Fitting a minibinder to the loops of MsrB

A surface built largely from loops poses a mixed chemical problem. Its exposed backbone needs hydrogen-bond partners, its aromatic rings offer nonpolar area, and its charged side chains are costly to take out of water. This site on peptide methionine sulfoxide reductase MsrB, an enzyme that repairs oxidized methionine, has all of these close together.

The target sequence: MSNESDHAPTSDEEWRERLSDEEYRILREAGTEAPFSGEYVDHKDDGSYACAGCGAELFESGTKFESGCGWPSFYDVDDDRVETRTDTSHGMRRTEVLCANCGGHLGHVFEDGPEPTGKRYCINSVALEFDDE

The starting minibinder, 69 residues long: SFFEKLSEEEFKEILRINLKLAYPFIPPPKDEKEFEELVEVLVKIAKKEGNKKVIEKFMKDLYKQYILR

Here is the predicted structure of the unmutated complex.
């Protein structure tokens, strides 16, 4: 309910002070956590998932599904909560997903997901914080 | 099965190949360190659940997407 942080950091130094080394690697350096290792890979509780960096609400448990890919997967998200951009790393074209509030790297979205959207938002657990409201 | 007769290093090499084939369908490692950690995690799972099971997960799900595109 209460949000103690109303101000997202604007500098790398502030982010490093706020975030653990792993959170920084994921959210600010666009790293990827090891598959099957994340806190929320098999998490099924009702509630919502917020950005671990800034606290903005991102995903709802009702869109979470078992993809088998090794990372938390969601088939939908409200458009204003995330931004997408083209990622051409490794000589391939992927769509990166970022927190719309702080720009933190969350993961990627793929077009191989289930109905109704056909989308699979494949998201790092380290980038998320669950709220069971 | 064939996968269960492999040495650990032989299995790791098969994992590296399959992971690169899977790159269009997974979030990518940002560097070589993350890539090797990914391989090591899959090896740990394979020791618990079997080499074949790990390979089948990647081949079944990822090949469908790769072949259809």
């Amino acid at each position: 309910m209460s949000n103690e942080s109303d101000h997202a950091p604007t500098s790398d130094e502030e982010w490093r002070e706020r975030l653990s080394d792993e959170e920084y690697r994921i959210l600010r350096e666009a790293g990827t956590e090891a598959p099957f290792s994340g806190e929320y890979v098999d998490h099924k509780d009702d509630g919502s998932y917020a950005c671990a960096g800034c606290g903005a609400e991102l995903f709802e448990s009702g869109t979470k599904f078992e993809s088998g890919c090794g990372w938390p997967s969601f088939y939908d998200v409200d458009d204003d909560r995330v931004e997408t951009r083209t990622d051409t790393s490794h000589g391939m074209r992927r769509t990166e997903v970022l927190c719309a509030n702080c720009g933190g790297h969350l993961g990627h979205v793929f077009e191989d997901g289930p109905e109704p959207t056909g989308k699979r938002y494949c998201i790092n657990s380290v980038a998320l914080e669950f709220d069971d409201e | 099965s064939f996968f269960e007769k492999l040495s650990e290093e032989e299995f790791k090499e098969i994992l590296r190949i399959n992971l690169k084939l899977a790159y269009p369908f997974i979030p990518p490692p940002k560097d070589e360190k993350e890539f090797e950690e990914l391989v090591e995690v899959l090896v740990k799972i394979a020791k618990k659940e079997g080499n074949k099971k790990v390979i089948e997960k990647f081949m079944k799900d990822l090949y469908k997407q790769y072949i259809l595109r």

Every binding outcome here, like every structure, came from prediction rather than measurement.

In the starting model, the binder's loop from P24 to K30 ran across target residues including T32, W71, H90 and R94. Its second helix lay along the target stretch from G31 to F36. Each design below carried one substitution and was compared with the incumbent, the best design up to that point.

With P29Q, predicted binding came out weaker than for the incumbent. The binder's loop residue P29 had made a backbone hydrogen bond to target H90, and the glutamine variant could not be placed reliably. Glutamine has the same backbone carbonyl, so the cost may have come from losing the proline ring's restraint on the loop.

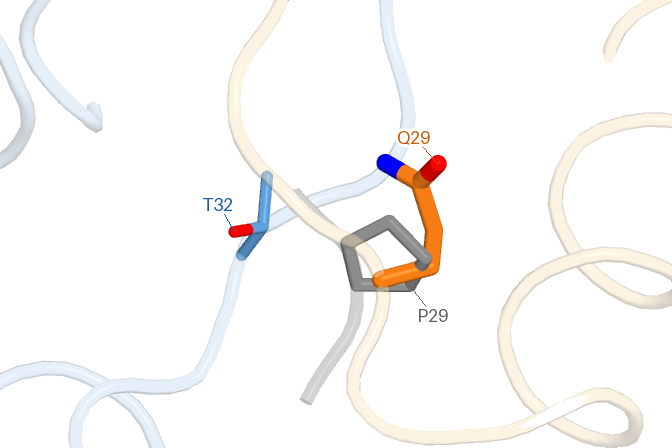
Binder substitution P29Q near target T32, with the old side chain gray, the new one orange and the target residue blue. Each close-up shows one of several predicted models, with close polar atoms joined by dashes; the description keeps to bonds found in a majority of the models.

Predicted binding after E34S, in the second helix, was reduced. The binder's glutamate had formed a salt bridge with target R25, touched G31 and hydrogen-bonded to the backbone of T32. No dependable pose emerged for serine, which is uncharged and probably too short to make the same connections.

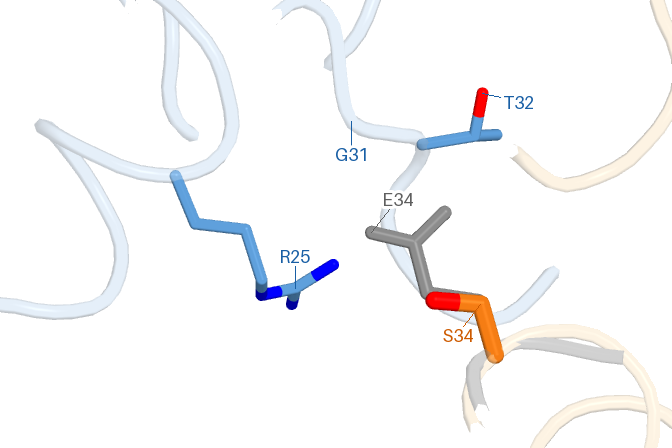
E34S laid onto the earlier pose, with target R25, G31 and T32.

After E34W, the binder was expected to show a large loss in affinity. Tryptophan has plenty of reach but no carboxylate to offer target R25. The variant's placement was uncertain, so crowding near target G31 and T32 was only a possible reason why it fared worse than serine.

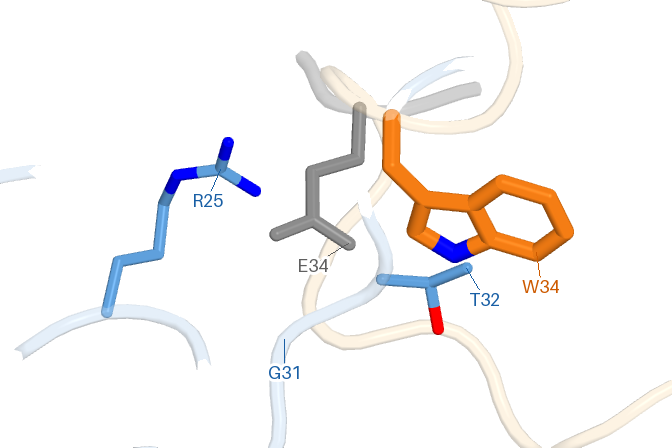
E34W overlaid on the earlier pose beside target R25, G31 and T32.

For E34T, the model expected binding to fall, and it found no trustworthy arrangement of the complex. Threonine, like serine, carries a hydroxyl close to the backbone. Polarity alone apparently could not replace a charged group that reached both target R25 and the T32 backbone.

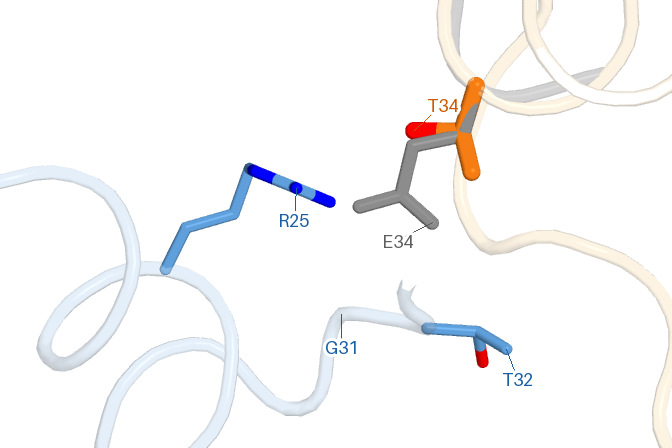
E34T placed on the earlier pose, with target R25, G31 and T32.

Versus the incumbent, the P27F variant was predicted to be much the weaker binder. The binder's loop residue P27 had nestled among target T32, W71, F110 and C122. Such aromatic neighbors might seem to suit phenylalanine, but the variant had no reliable pose. Its ring may have been too large, or the loop may have needed proline's bend.

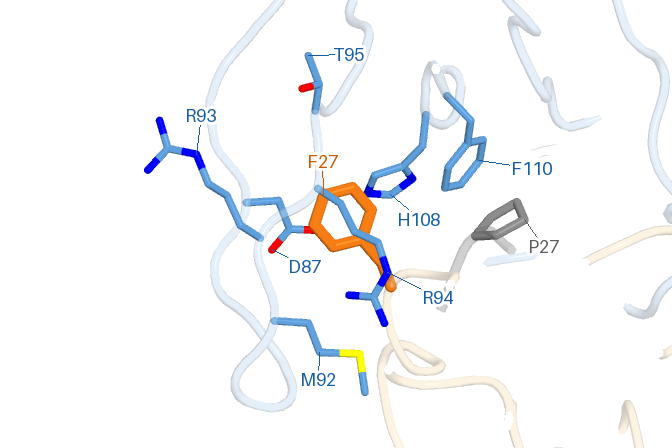
P27F laid onto the earlier pose among target residues including M92, R94, H108 and F110.

The I26G variant's modelled grip on the target was far tighter than before. Isoleucine at this loop position had leaned against target W71, whereas glycine made a backbone hydrogen bond to target R94. The whole pose shifted: binder L19 met target P35, and binder L38 moved from P35 to E33 and A34. Binder Y23 lost touch with target M92, as did binder P27 with target F110.

Glycine can take backbone angles that are difficult for a branched residue, which plausibly let the loop settle into a better fit. I26G was carried forward in the new incumbent.

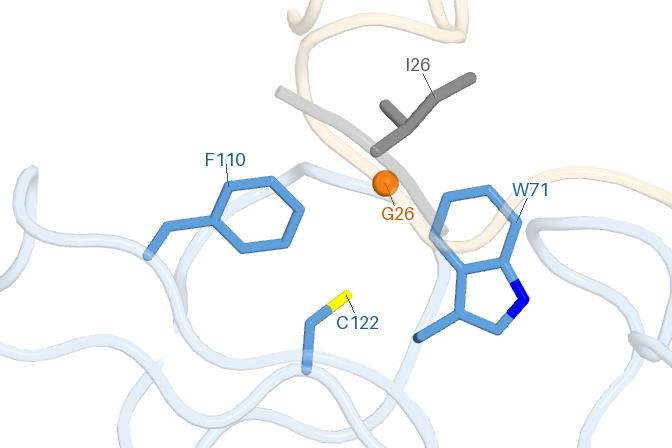
I26G with target W71, F110 and C122.

With P29Q, now on the G26 background, computed binding came out far weaker than for the incumbent. Again there was no dependable structure to interpret. The result suggested that the loop could benefit from freedom at binder position 26 while still needing restraint at 29.

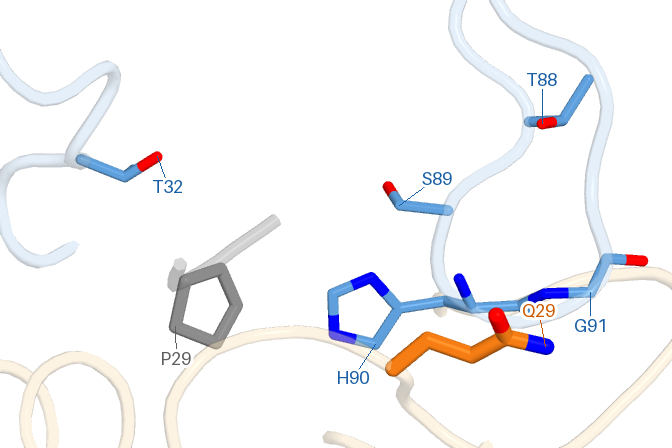
P29Q overlaid on the earlier pose near target T32 and T88 through G91.

Predicted binding after F25D was sharply reduced. The binder's loop residue F25 had used its backbone to hydrogen-bond with target R120. An aspartate might have paired with that arginine, but no convincing pose appeared. The backbone contact did not explain the loss, though the ring may have supported the binder's own structure.

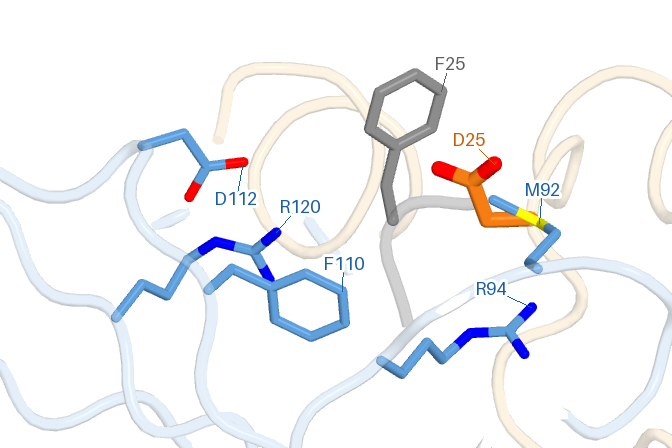
F25D laid onto the earlier pose, with target M92, R94, F110, D112 and R120.

After D61F, in the third helix, the binder showed a predicted gain in affinity. Aspartate had touched target G68, and phenylalanine extended that contact to C69. Binder Y23 also regained target M92, and binder L42 met target P35. A nonpolar ring probably covered this patch more comfortably than a carboxylate without a salt bridge. The incumbent became I26G+D61F.

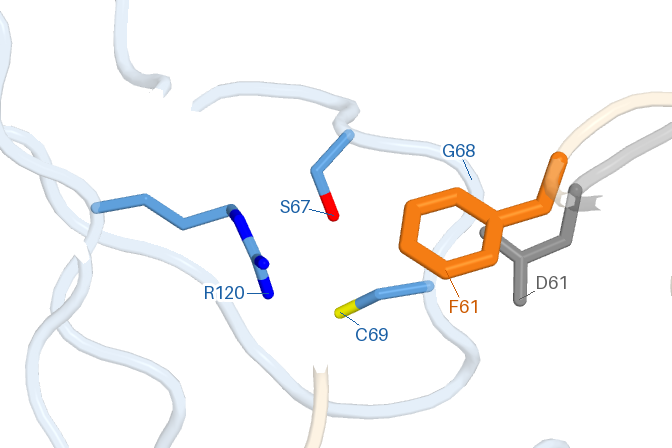
D61F beside target S67, G68, C69 and R120.

For E34K, the model expected binding to fall steeply. The substitution put a positive charge where the binder's glutamate had paired with target R25 and accepted a hydrogen bond from the T32 backbone. Repulsion was a reasonable inference, although the variant could not be positioned with confidence.

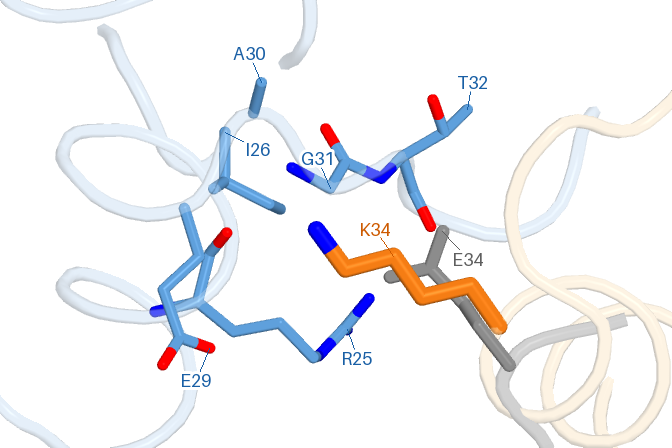
E34K placed on the earlier pose near target residues including R25, E29, G31 and T32.

Versus the incumbent, K30G was predicted to be a far weaker binder. At the end of the binder's loop, lysine had lain along target R25, A30 and G31 and formed a salt bridge with E29. Glycine only grazed target H90. Binder E34 also lost its hold on target G31 and T32, suggesting that the lysine helped seat the neighboring helix.

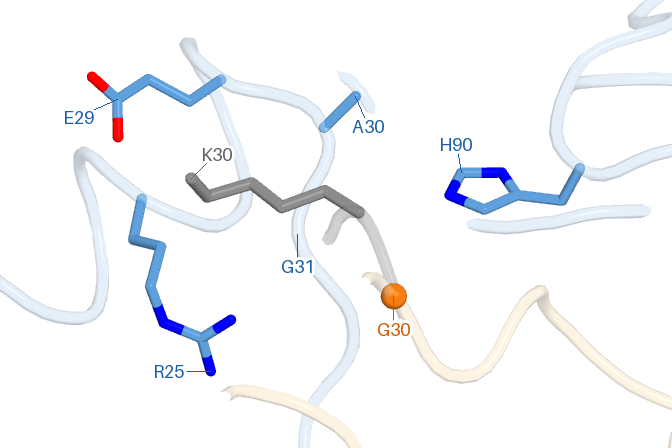
K30G with target R25, E29, A30, G31 and H90.

The F61V variant's computed grip was looser than before. Valine kept contact with target C69 and reached F36, but gave up G68. The backbone hydrogen bond from binder G26 to target R94 disappeared, along with the contact between binder L42 and target P35. A small branched side chain seemed to support the interface less well than a flat ring.

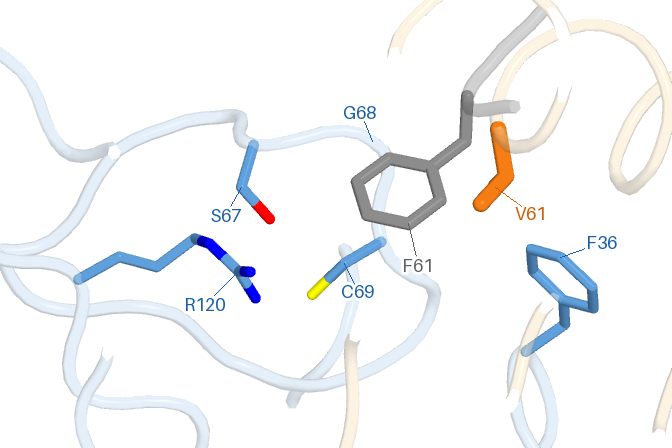
F61V near target F36, S67, G68, C69 and R120.

With I45R, in the second helix, predicted binding came out weaker. The incumbent's isoleucine had rested against target S37. Arginine instead touched target F36 and hydrogen-bonded to its backbone, while binder Y23 lost target M92. The new bond may not have repaid the cost of confining a long, charged side chain.

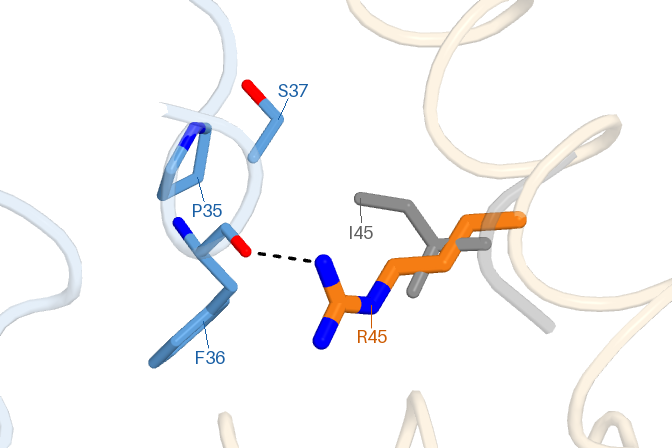
I45R beside target P35, F36 and S37.

Modelled binding after P27R was greatly reduced. Arginine kept the proline's contacts with target T32, W71 and C122, and added hydrogen bonds to T32, H105, H108, N124 and the G31 backbone. Elsewhere, binder Q65 bonded to target D112, and binder K30 slipped off target A30. These mostly richer contacts did not explain the outcome. Burying a charge without a salt bridge, or losing proline's compact shape, may have outweighed them.

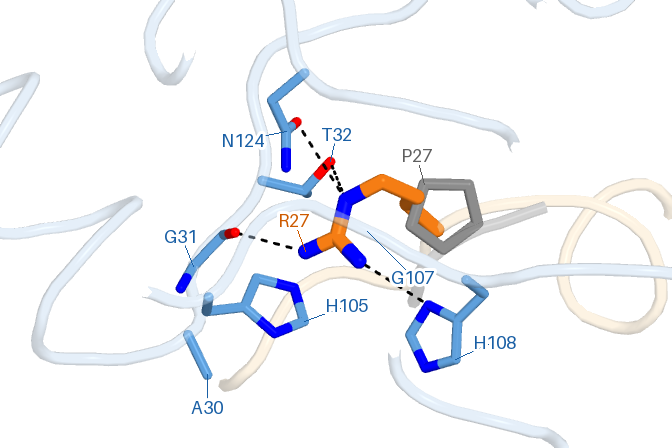
P27R among target residues including G31, T32, H105, H108 and N124.

After L19S, in the first helix, the binder was expected to suffer a large loss in affinity. Its leucine had covered target P35 since the pose shifted. The serine variant gave no reliable complex, but a short polar side chain would presumably be a poor partner for that nonpolar ring.

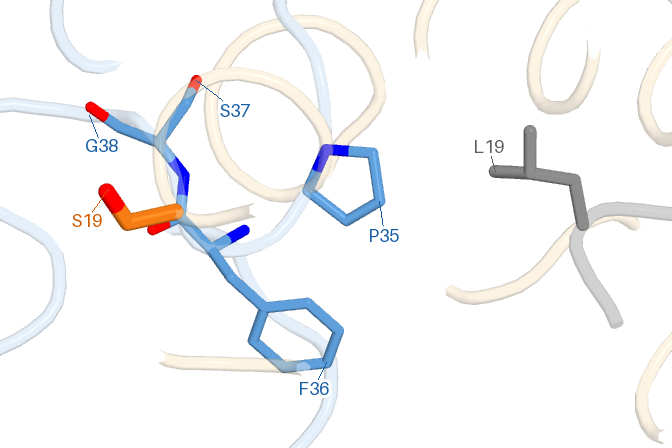
L19S overlaid on the earlier pose, with target P35, F36, S37 and G38.

For L38W, in the second helix, the model expected binding to rise. Leucine had touched target E33 and A34. Tryptophan kept these, spread onto T32, P35 and W71, and hydrogen-bonded to the T32 backbone. Its broad ring and NH group appeared well suited to a patch that mixed nonpolar surface with exposed backbone.

Binder Y23 also gained contact with target R94 and a hydrogen bond to the H90 backbone, and binder P27 reached target H108. In exchange, binder K30 let go of target R25 and A30, and binder L42 left target P35. The incumbent became I26G+L38W+D61F.

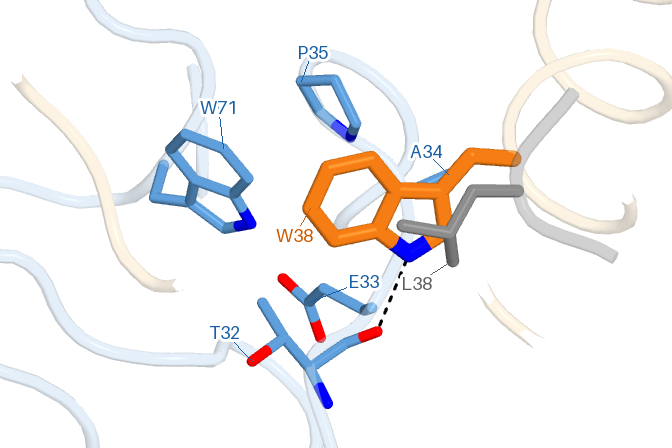
L38W with target T32, E33, A34, P35 and W71.

Versus the incumbent, the R69Y variant was predicted to be about as good a binder. The arginine at the binder's C terminus had only brushed target D112, and tyrosine found no lasting contact. This end of the chain probably contributed little with either residue, and R69 stayed.

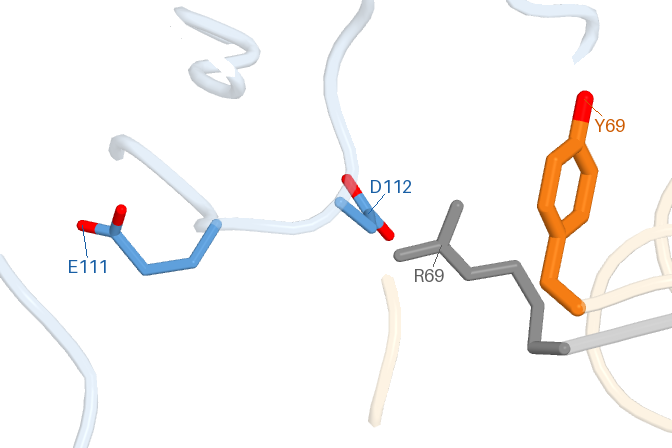
R69Y near target E111 and D112.

The F61W variant's modelled grip was far looser than before. Tryptophan preserved the contacts with target G68 and C69 and added a hydrogen bond to the S67 backbone, while binder V54 met target F36. However, binder L19 lost target P35, and binder Y23 lost its hydrogen bond to target H90 and its packing against R94. The larger ring may have fitted locally at the expense of the first helix's contacts.

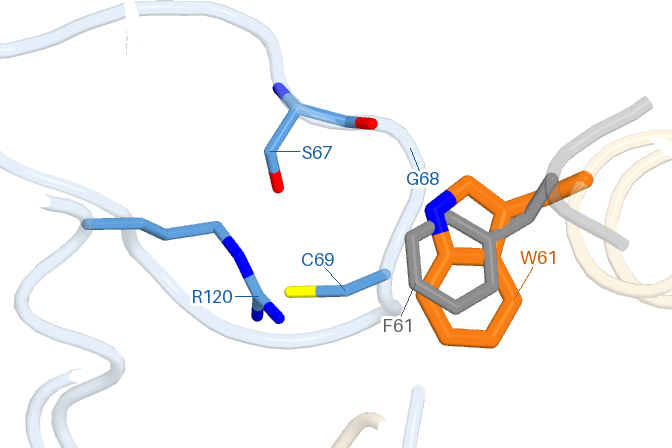
F61W beside target S67, G68, C69 and R120.

With F61Y, predicted binding came out about equal to the incumbent's. Tyrosine covered target G68 and C69 as phenylalanine had, and added a hydrogen bond to R120. Binder Q65 bonded to target D112, while binder Y23 stopped packing against target R94. The shared six-membered ring seemed to matter more than the hydroxyl, and F61 was retained.

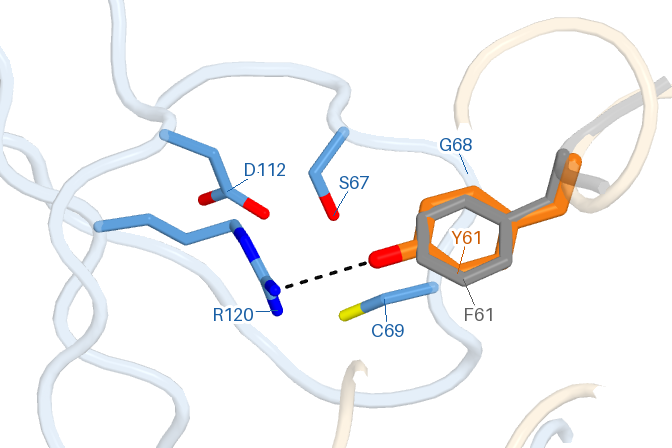
F61Y with target S67, G68, C69, D112 and R120.

The best design overall was I26G+L38W+D61F. It was predicted to bind far better than the start, and its interface was modelled with confidence.

Its sequence: SFFEKLSEEEFKEILRINLKLAYPFGPPPKDEKEFEEWVEVLVKIAKKEGNKKVIEKFMKFLYKQYILR

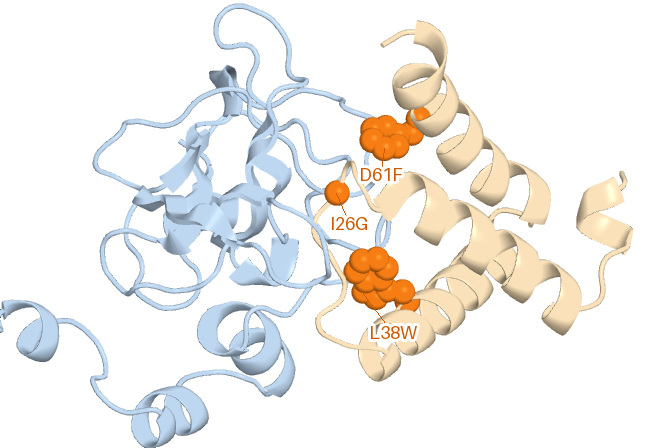
The whole final complex, with the target pale blue, the binder pale orange and the side chains that differ from the start as orange spheres.

Against this target, the predictions favored a precisely shaped binder loop. It did best with glycine at 26, whose backbone bonded to target R94, and proline at 27, tucked among target W71, F110 and C122. Binder F25 and P29 were also worth keeping, perhaps for structural reasons, since F25 bonded through its backbone and P29 was not among the final contacts. Beside the loop, the favored charges were complementary, pairing binder K30 with target E29 and binder E34 with target R25.

On the binder's helices, the predictions favored largely nonpolar side chains sized to each patch: leucine at 19 against target P35, tryptophan at 38 across target T32 to P35 and W71, isoleucine at 45 by target S37, and phenylalanine or tyrosine at 61 over target G68 and C69. They disfavored removing either salt bridge, enlarging binder position 27, putting serine at 19 or arginine at 45, and going as small as valine or as large as tryptophan at 61. Extra hydrogen bonds were an unreliable guide to predicted affinity, and had to be weighed against the fit of the whole interface.